A helical surface that mixes hydrocarbon side chains with charged and polar ones sets a binder a double problem: it must cover the nonpolar atoms without depriving the polar groups of partners. Such a site, on a tetracycline repressor TetR C-terminal domain-containing protein, was the target for a nanobody. All structures and binding effects described here were computed, and only experiments could confirm them.

Target sequence: MARPRQQLLSPEIIADAAMRLVAKNGDFTIPGVAAALGVHPSSLYHHLPGGRLAIVHQMRQRLYSALDLGSSMDSSRPALDRLRQWMRAYRSATAQVPEAVTVLVGAQVEDRPTLEIYEALFVILRDAGVPREQRVAASAMIDAVVLGSAVDAGSPVPLWRIGAEDLPELRDVAATDDDERRNESGFELAVDAVVVAVASMSRPG

Starting nanobody: QVQLQESGGGLVQPGGSLRLSCAASGTTSSLNSAGWYRQAPGKERELVASILGPDLPLYAESVEGRFTISRDNVKNTLYLQMNSLKPEDTAMYYCRDKQSGSWGQGTQVTVSS

This is the structural model for those sequences.
């Protein structure tokens, strides 16, 4: 049973309850959030009249509003170094709750913190010399890498369980130190690959 | 790059208590996305407790009410207070920084009657 309330409901408290449900169950429901907080659903709508979508926006604010994009936005630094930093920062913030990714990507992006993350990316791509007509495609490639890595941060360790199957290549790598580091090592390889790809899109001066 | 060092494990009788520490180095950033996991032999690592965002603790059902996660941002250290320990809590306990994806080397907790 949830502890009796000692403070008023707020959008932040509602989003925190939803985040706990997502971390545990992979999703949330309005009745579930209300039950977790010991309130009627009408109390949630009073604070967040947009319902589920409003809660998702608050969850994004919870994840991203403290995100430091400062070094990725520093125009005195090379654009490709800024891209590496952007990818790492965005991935790190998202990986705080890997289970949330499917809930977040299922909703249109309207909140200022998330919109600013994407604005920073398009500034970086412009400064890297990516032609305007290729920037959306580049952003989709980069977004897929970051979000995929963030989801993978929540994968089981070890990822593979092999029984009697004759799978010698997989058996050689499963449950090893390399398997344990799979997510972080894989992400850094992907960052390197993205930087090369973006560099190849740029036009000489 | 984050380096994580767990300590505080050991042998304890059922009903006893231990406090695990995870000191982070190699970065000045906080442990905002850090957590404790455990792995018994032959099993996958399972989340024991984490802090989501700046101050939202999450616990596995099996430890809720018995374990308390906390963070000291001045010392850059994550703690796990483990009370009312049971034999099924026996495992290697790992600290993880979700931001970097880094794991510590682990500290063994053995609860034996």
């Amino acid at each position: 049973m949830a502890r009796p309330r000692q403070q008023l409901l707020s959008p932040e408290i509602i989003a925190d309850a939803a985040m706990r449900l997502v971390a545990k169950n992979g999703d949330f429901t309005i009745p579930g959030v209300a039950a977790a907080l010991g309130v009627h659903p009408s109390s949630l709508y009073h604070h967040l009249p947009g319902g589920r979508l409003a809660i998702v926006h608050q969850m994004r604010q919870r994840l991203y509003s403290a995100l430091d994009l400062g070094s990725s936005m520093d125009s005195s630094r090379p654009a490709l170094d800024r891209l590496r930093q952007w990818m790492r920062a965005y991935r790190s913030a998202t990986a705080q709750v890997p289970e949330a990714v499917t809930v977040l990507v299922g909703a249109q992006v309207e909140d200022r913190p998330t919109l600013e993350i994407y604005e920073a990316l398009f500034v970086i791509l412009r400064d890297a010399g990516v032609p305007r007509e290729q920037r959306v495609a580049a952003s989709a490639m980069i977004d897929a890498v970051v979000l995929g890595s963030a989801v993978d941060a929540g994968s089981p360790v070890p990822l593979w369980r092999i029984g009697a199957e004759d799978l010698p290549e997989l058996r050689d790598v499963a449950a090893t130190d390399d398997d344990e580091r799979r997510n972080e090592s894989g992400f850094e390889l992907a960052v390197d690959a993205v930087v090369v790809a973006v560099a190849s899109m740029s036009r000489p001066g | 790059q984050v380096q994580l060092q767990e300590s505080g494990g050991g042998l304890v009788q059922p009903g006893g208590s231990l406090r695990l520490s995870c000191a982070a180095s190699g970065t000045t950033s906080s442990l905002n996305s850090a957590g404790w996991y455990r792995q018994a032999p032959g099993k996958e690592r399972e989340l024991v407790a984490s802090i989501l965002g700046p101050d939202l603790p999450l616990y596995a059902e099996s430890v809720e009410g018995r374990f308390t996660i906390s963070r000291d941002n001045v010392k850059n250290t994550l703690y796990l207070q483990m009370n009312s320990l049971k034999p099924e809590d026996t495992a290697m306990y790992y600290c993880r920084d979700k931001q970097s994806g880094s794991w510590g080397q682990g500290t063994q907790v053995t609860v034996s009657s």

Residues are numbered sequentially along each chain, not by an antibody scheme. In the starting model, the nanobody's CDR2 lay against target D16, M19, R20, R62 and V97, while CDR1 and CDR3 met at target Q96. Framework R45 reached target V157 and E180.

The first design combined P54F and Y59I in CDR2 with S100T in CDR3. P54 had only grazed target R62, S100 had grazed target E184, and Y59 had no lasting contact. The combination was predicted to boost binding and became the current lead. F54 nestled against target M19, R62, L63 and Q96, T100 formed a backbone hydrogen bond with target E184, and I59 remained unengaged. The pose shifted, costing R45 its contacts. An aromatic ring covering a largely nonpolar patch was a plausible source of the gain, though no mutation was tested alone.

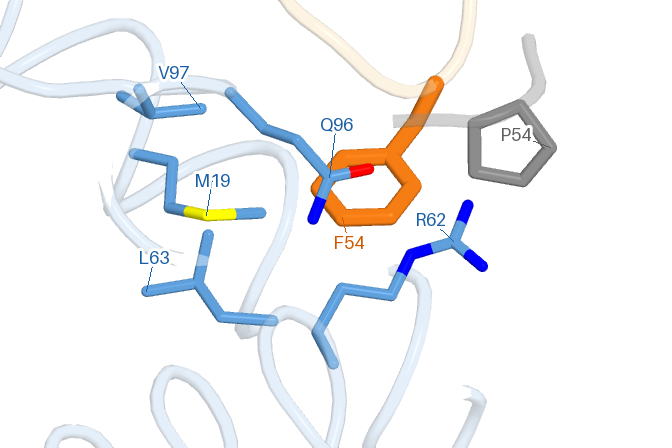
P54F is shown with target M19, R62, L63, Q96 and V97, the old side chain in gray, the new one in orange and the target residues in blue. Only one of the repeated predictions is pictured each time, with dashes for its possible hydrogen bonds; the text counts only contacts that most of the models share.

Next came S33Y in CDR1, with R96T and G101L in CDR3. S33 had hydrogen-bonded to the backbone of target Q96, binder R96 to the backbone of target A153 and S155, and G101 had brushed target A153, E180 and N183. The predicted loss was large, and no reliable pose emerged. Tyrosine and leucine may have crowded positions that had held small residues, while threonine probably lacked arginine's reach.

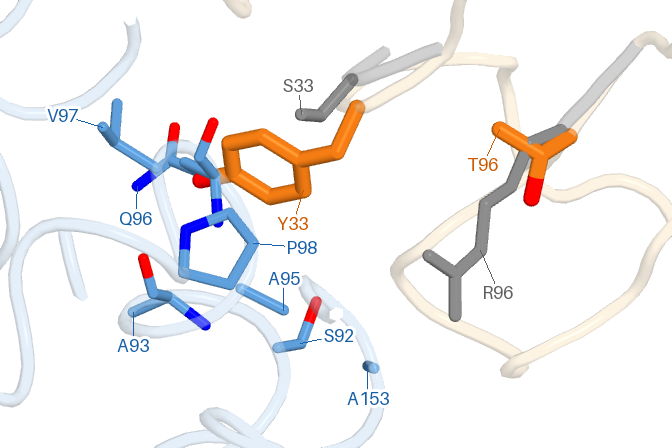
S33Y and R96T are shown near target Q96 and A153, with the variant laid onto the earlier pose.

Another design carried S33L with the CDR2 mutations L52Q and L58V. S33 had bonded to target Q96, L52 had rested against target R20, A23 and V97, and L58 against target A23 and K24. It came out far behind in the prediction and could not be placed with confidence. Losing the serine hydroxyl or putting an amide on a nonpolar surface could each have contributed.

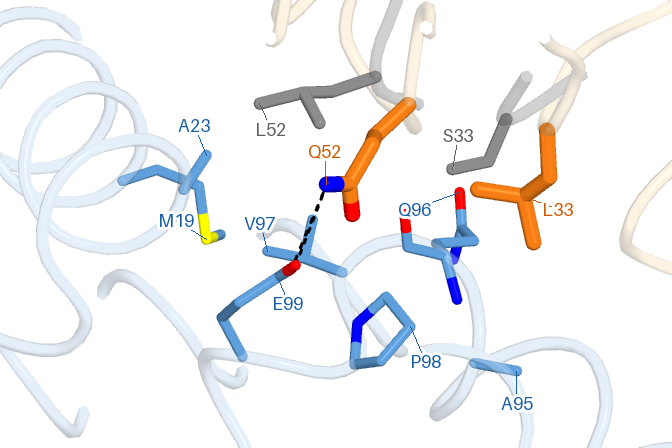
L52Q and S33L are shown with target M19, A23, Q96 and V97.

G53S and L58Y were then paired in CDR2. G53 had shared a backbone hydrogen bond with target Q96, and L58 had lain against target A23 and K24. The pair was expected to reduce affinity sharply. Yet S53 added a side-chain bond to target Q96, and Y58 kept the leucine's partners. The pose moved, restoring R45's contacts but breaking S33's bond to the target backbone. Tyrosine's bulk may have been unwelcome, but the contacts offered no clear explanation.

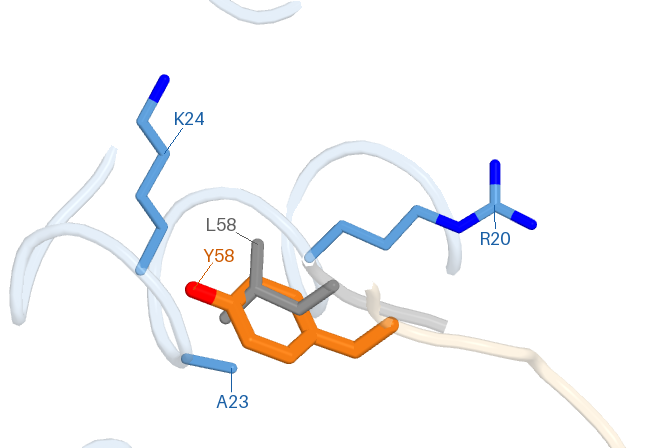
L58Y is shown beside target R20, A23 and K24.

L58V returned alongside Q99S in CDR3. L58 had contacted target A23 and K24, while Q99 had hydrogen-bonded to target R91 and S92 and leaned on A95. This design came out ahead in the prediction and replaced the current lead. V58 now met target R20 and K24, and S99 retained just the backbone bond to target R91. Smaller side chains may have let the loops settle more comfortably. The result also suggested that L58V had not caused the earlier loss of pose.

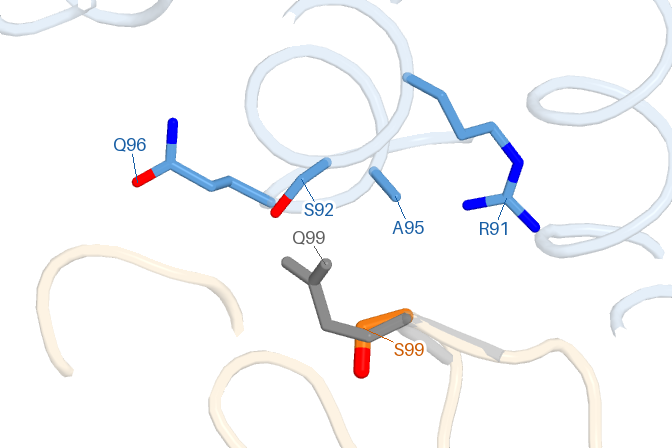
Q99S is shown with target R91, S92, A95 and Q96.

The next design introduced G53D and P57D into CDR2. Both old residues had bonded through their backbones, G53 to target Q96 and P57 to target R20. These mutations were expected to enhance affinity, and both were carried forward into the current lead. D53 added a side-chain hydrogen bond to target Q96, and D57 added a salt bridge to target R20. In a shifted pose, S33 switched to the side chain of target Q96 and R45 regained target V157. Each carboxylate supplied a complementary partner while a backbone bond was preserved, which probably explained the gain.

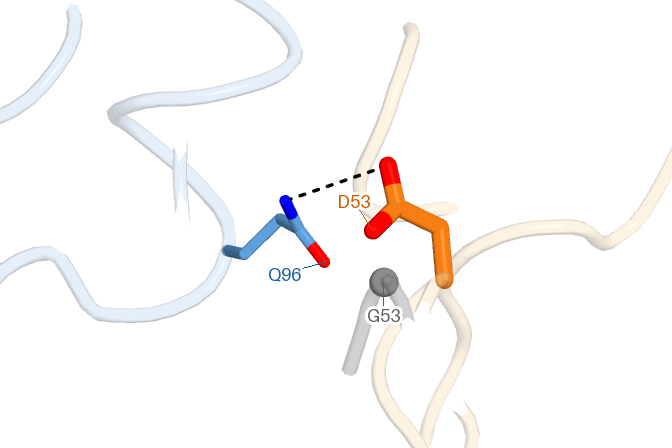
G53D is shown at target Q96, with the old binder laid onto the new pose.

S33N and D57S altered the serine bonded to target Q96 and the aspartate paired with target R20. A predicted loss followed. N33 still touched target Q96 but made no hydrogen bond to it, and S57 kept the backbone bond without the salt bridge. D53, V58 and K98 also lost some packing. Both polar interactions may have mattered, although their contributions could not be separated.

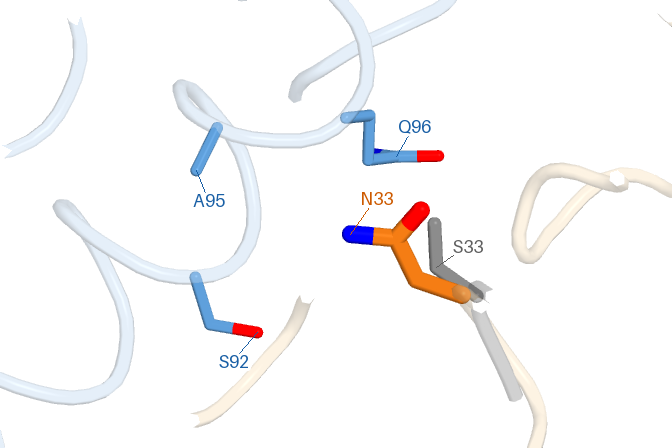
S33N is shown near target S92, A95 and Q96.

S33A, L56H and T100K spanned all three CDRs. S33 had bonded to target Q96, L56 had covered target D16, M19 and R20, and T100 had made only glancing contact with target R91 and E184. They were predicted to diminish binding greatly, leaving no dependable model of the complex. Alanine lacked the hydroxyl, and histidine was probably a poor substitute for leucine against methionine. The role of the lysine remained unclear.

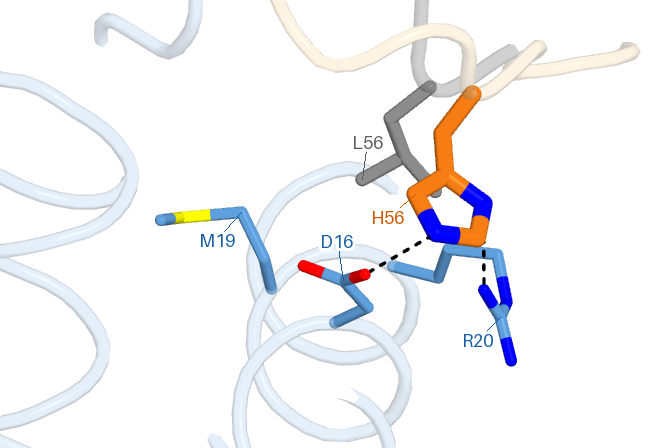
L56H is shown with target D16, M19 and R20.

S33N was then joined by L56N, again changing a partner of target Q96 and the leucine over target D16, M19 and R20. The prediction put this design far behind, with its position on the target unresolved. Because an earlier design containing S33N had kept its pose, suspicion fell on L56N. Asparagine is shaped much like leucine, but its amide is costly to remove from water.

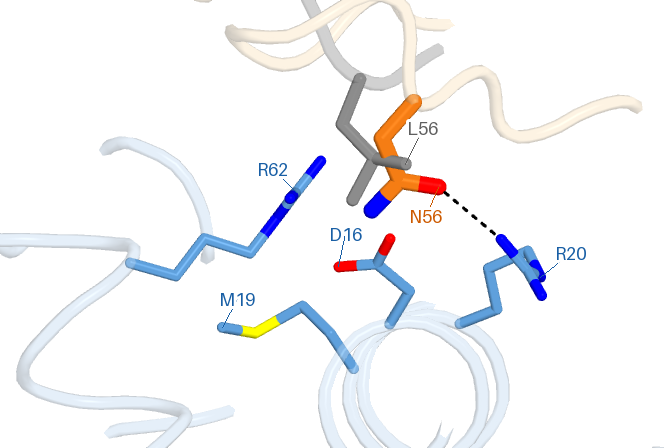
L56N is shown among target D16, M19, R20 and R62.

D53I and D57T replaced the aspartates that had engaged target Q96 and R20. Affinity was expected to fall steeply. I53 lay against target M19, L63 and Q96 without hydrogen bonding, T57 scarcely reached target R20, and the pose shifted so that R45 left target V157. The added nonpolar contact apparently could not repay the lost hydrogen bonds and salt bridge.

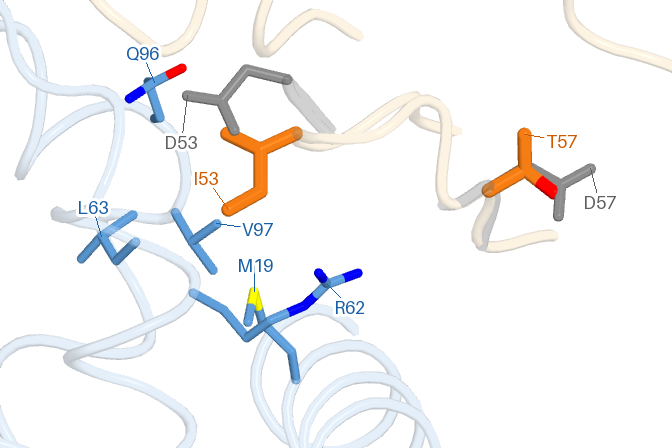
D53I and D57T are shown with target M19, R62, L63, Q96 and V97, the old binder laid onto the new pose.

A further CDR2 design combined L52D and F54H. L52 had sat against target Q96 and V97, and F54 against target R62 and L63. The outcome was a large predicted loss, with no trustworthy binding geometry. A carboxylate beside valine and an imidazole beside leucine would both bring polar atoms to surfaces likely to prefer hydrocarbon.

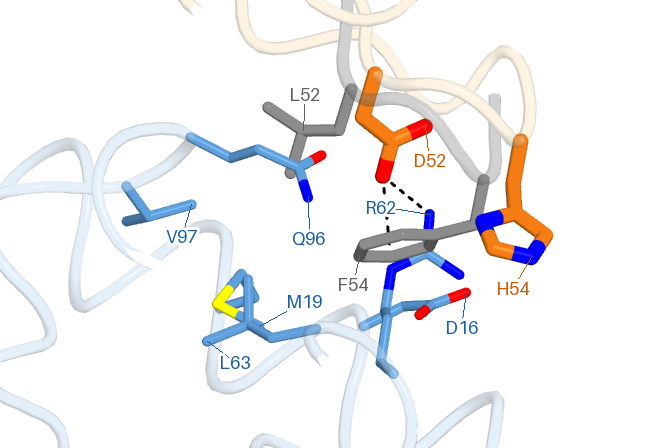
F54H and L52D are shown near target R62, L63, Q96 and V97.

In CDR3, K98S, G101K and S102N were made together. K98 had hydrogen-bonded to target R91 and Q96, G101 had skimmed target R91 and E184, and S102 had bonded to target E184. This design fell far behind in the prediction. S98 made only faint contact and N102 none that persisted. K101 reached target A153, S155 and N183, but came close to the positive charge of target R182. Repulsion may have compounded the loss of hydrogen bonds.

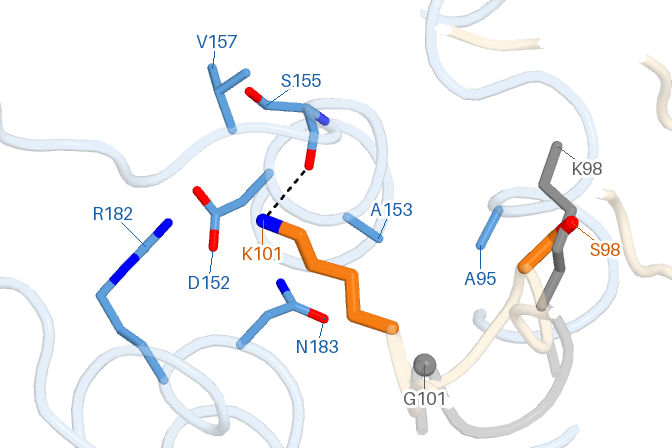
G101K and K98S are shown with target A95, A153, S155, R182 and N183.

K98R and S99L changed neighbors whose backbones had both bonded to target R91, with K98 also engaging target Q96 and S99 target S92. They were predicted to diminish binding substantially. R98 kept a bond to the backbone of target Q96, and L99 bonded to and pressed against target S92, but neither held target R91. Conserving the charge had not been enough, perhaps because the larger side chains displaced the loop's backbone.

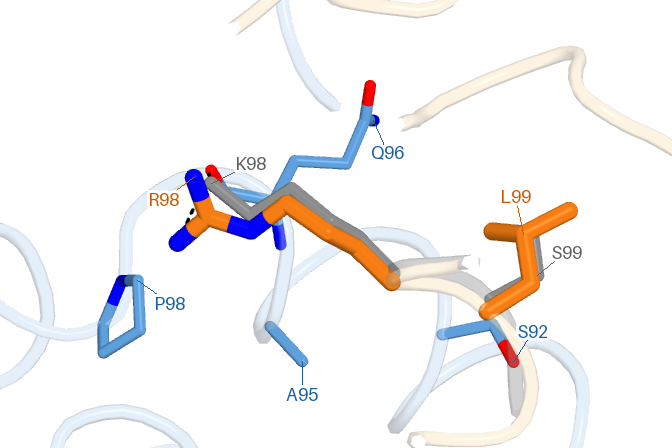
K98R and S99L are shown beside target S92, A95, Q96 and P98.

L56N was next combined with D57S, replacing the leucine against target D16, M19 and R20 and the aspartate bridged to R20. A large loss was predicted, and the complex could not be modelled convincingly. S33N and D57S together had preserved a pose, whereas either one with L56N had not, strengthening the inference that position 56 needed its nonpolar side chain.

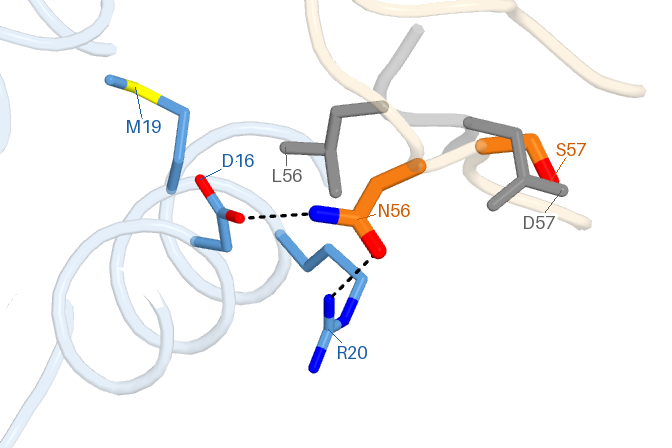
L56N and D57S are shown with target D16, M19 and R20.

Another design brought together S33N, D53L and S99E. S33 and D53 had hydrogen-bonded to target Q96, and S99 to target R91 and S92. The trio was expected to reduce affinity markedly. N33 bonded instead to the backbone of target S92, L53 touched target L63 and Q96 while keeping its backbone bond, and E99 formed no salt bridge with target R91. Loss of the side-chain bonds around target Q96 was a likely cause.

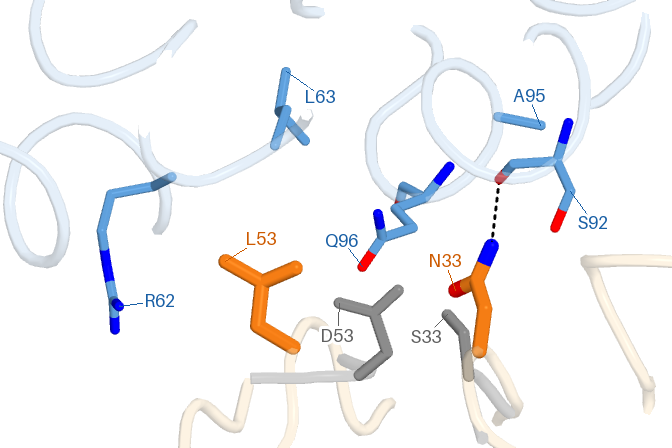
D53L and S33N are shown near target L63, S92 and Q96.

S33D, F54T and K98Y changed two partners of target Q96 and the ring lying against target R62 and L63. The design came out far behind in the prediction, without a credible pose. Threonine could cover little of the ring's patch, and aspartate and tyrosine may have disturbed the bonding around the glutamine, but no single cause could be assigned.

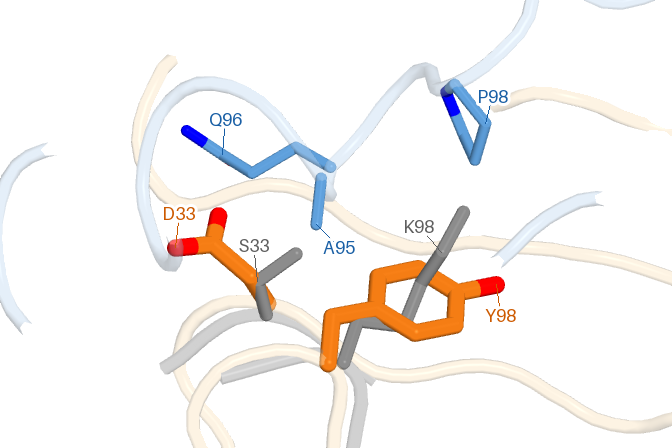
K98Y and S33D are shown with target A95, Q96 and P98, the variant laid onto the earlier pose.

The best design overall therefore carried G53D, P54F, P57D, L58V, Y59I, Q99S and S100T. It came out far ahead of the starting nanobody in the prediction, with a confidently modelled interface.

Its sequence: QVQLQESGGGLVQPGGSLRLSCAASGTTSSLNSAGWYRQAPGKERELVASILDFDLDVIAESVEGRFTISRDNVKNTLYLQMNSLKPEDTAMYYCRDKSTGSWGQGTQVTVSS

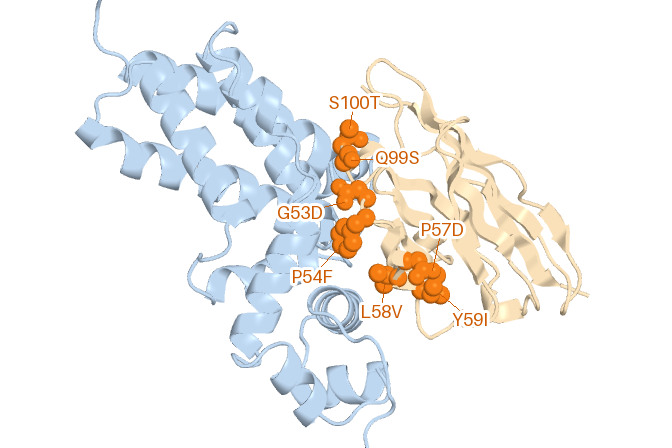
The whole final complex is shown with the target in pale blue, the binder in pale orange and the side chains that differ from the start as orange spheres.

The predictions favored a CDR2 that interleaved nonpolar and acidic side chains. Binder L52 covered target V97, F54 met target R62 and L63, L56 lay over target M19, and the compact V58 sat by target A23 and K24. Between them, D53 hydrogen-bonded to target Q96 and D57 paired with target R20. Target Q96 was also held by the small hydroxyl of binder S33 and by K98, whose backbone, like that of S99, bonded to target R91. Binder R45, E64, R96, S102 and W103 supplied further contacts.

Since mutations were always made in groups, these preferences remained inferences. The predictions argued against polar replacements at binder positions 52, 54 and 56, hydrocarbon at 53, removal of the charge at 57, any tested substitute for S33 or K98, and added bulk at 58, 99 or 101. They favored close-fitting nonpolar cover, with polar groups placed where the target offered them a partner.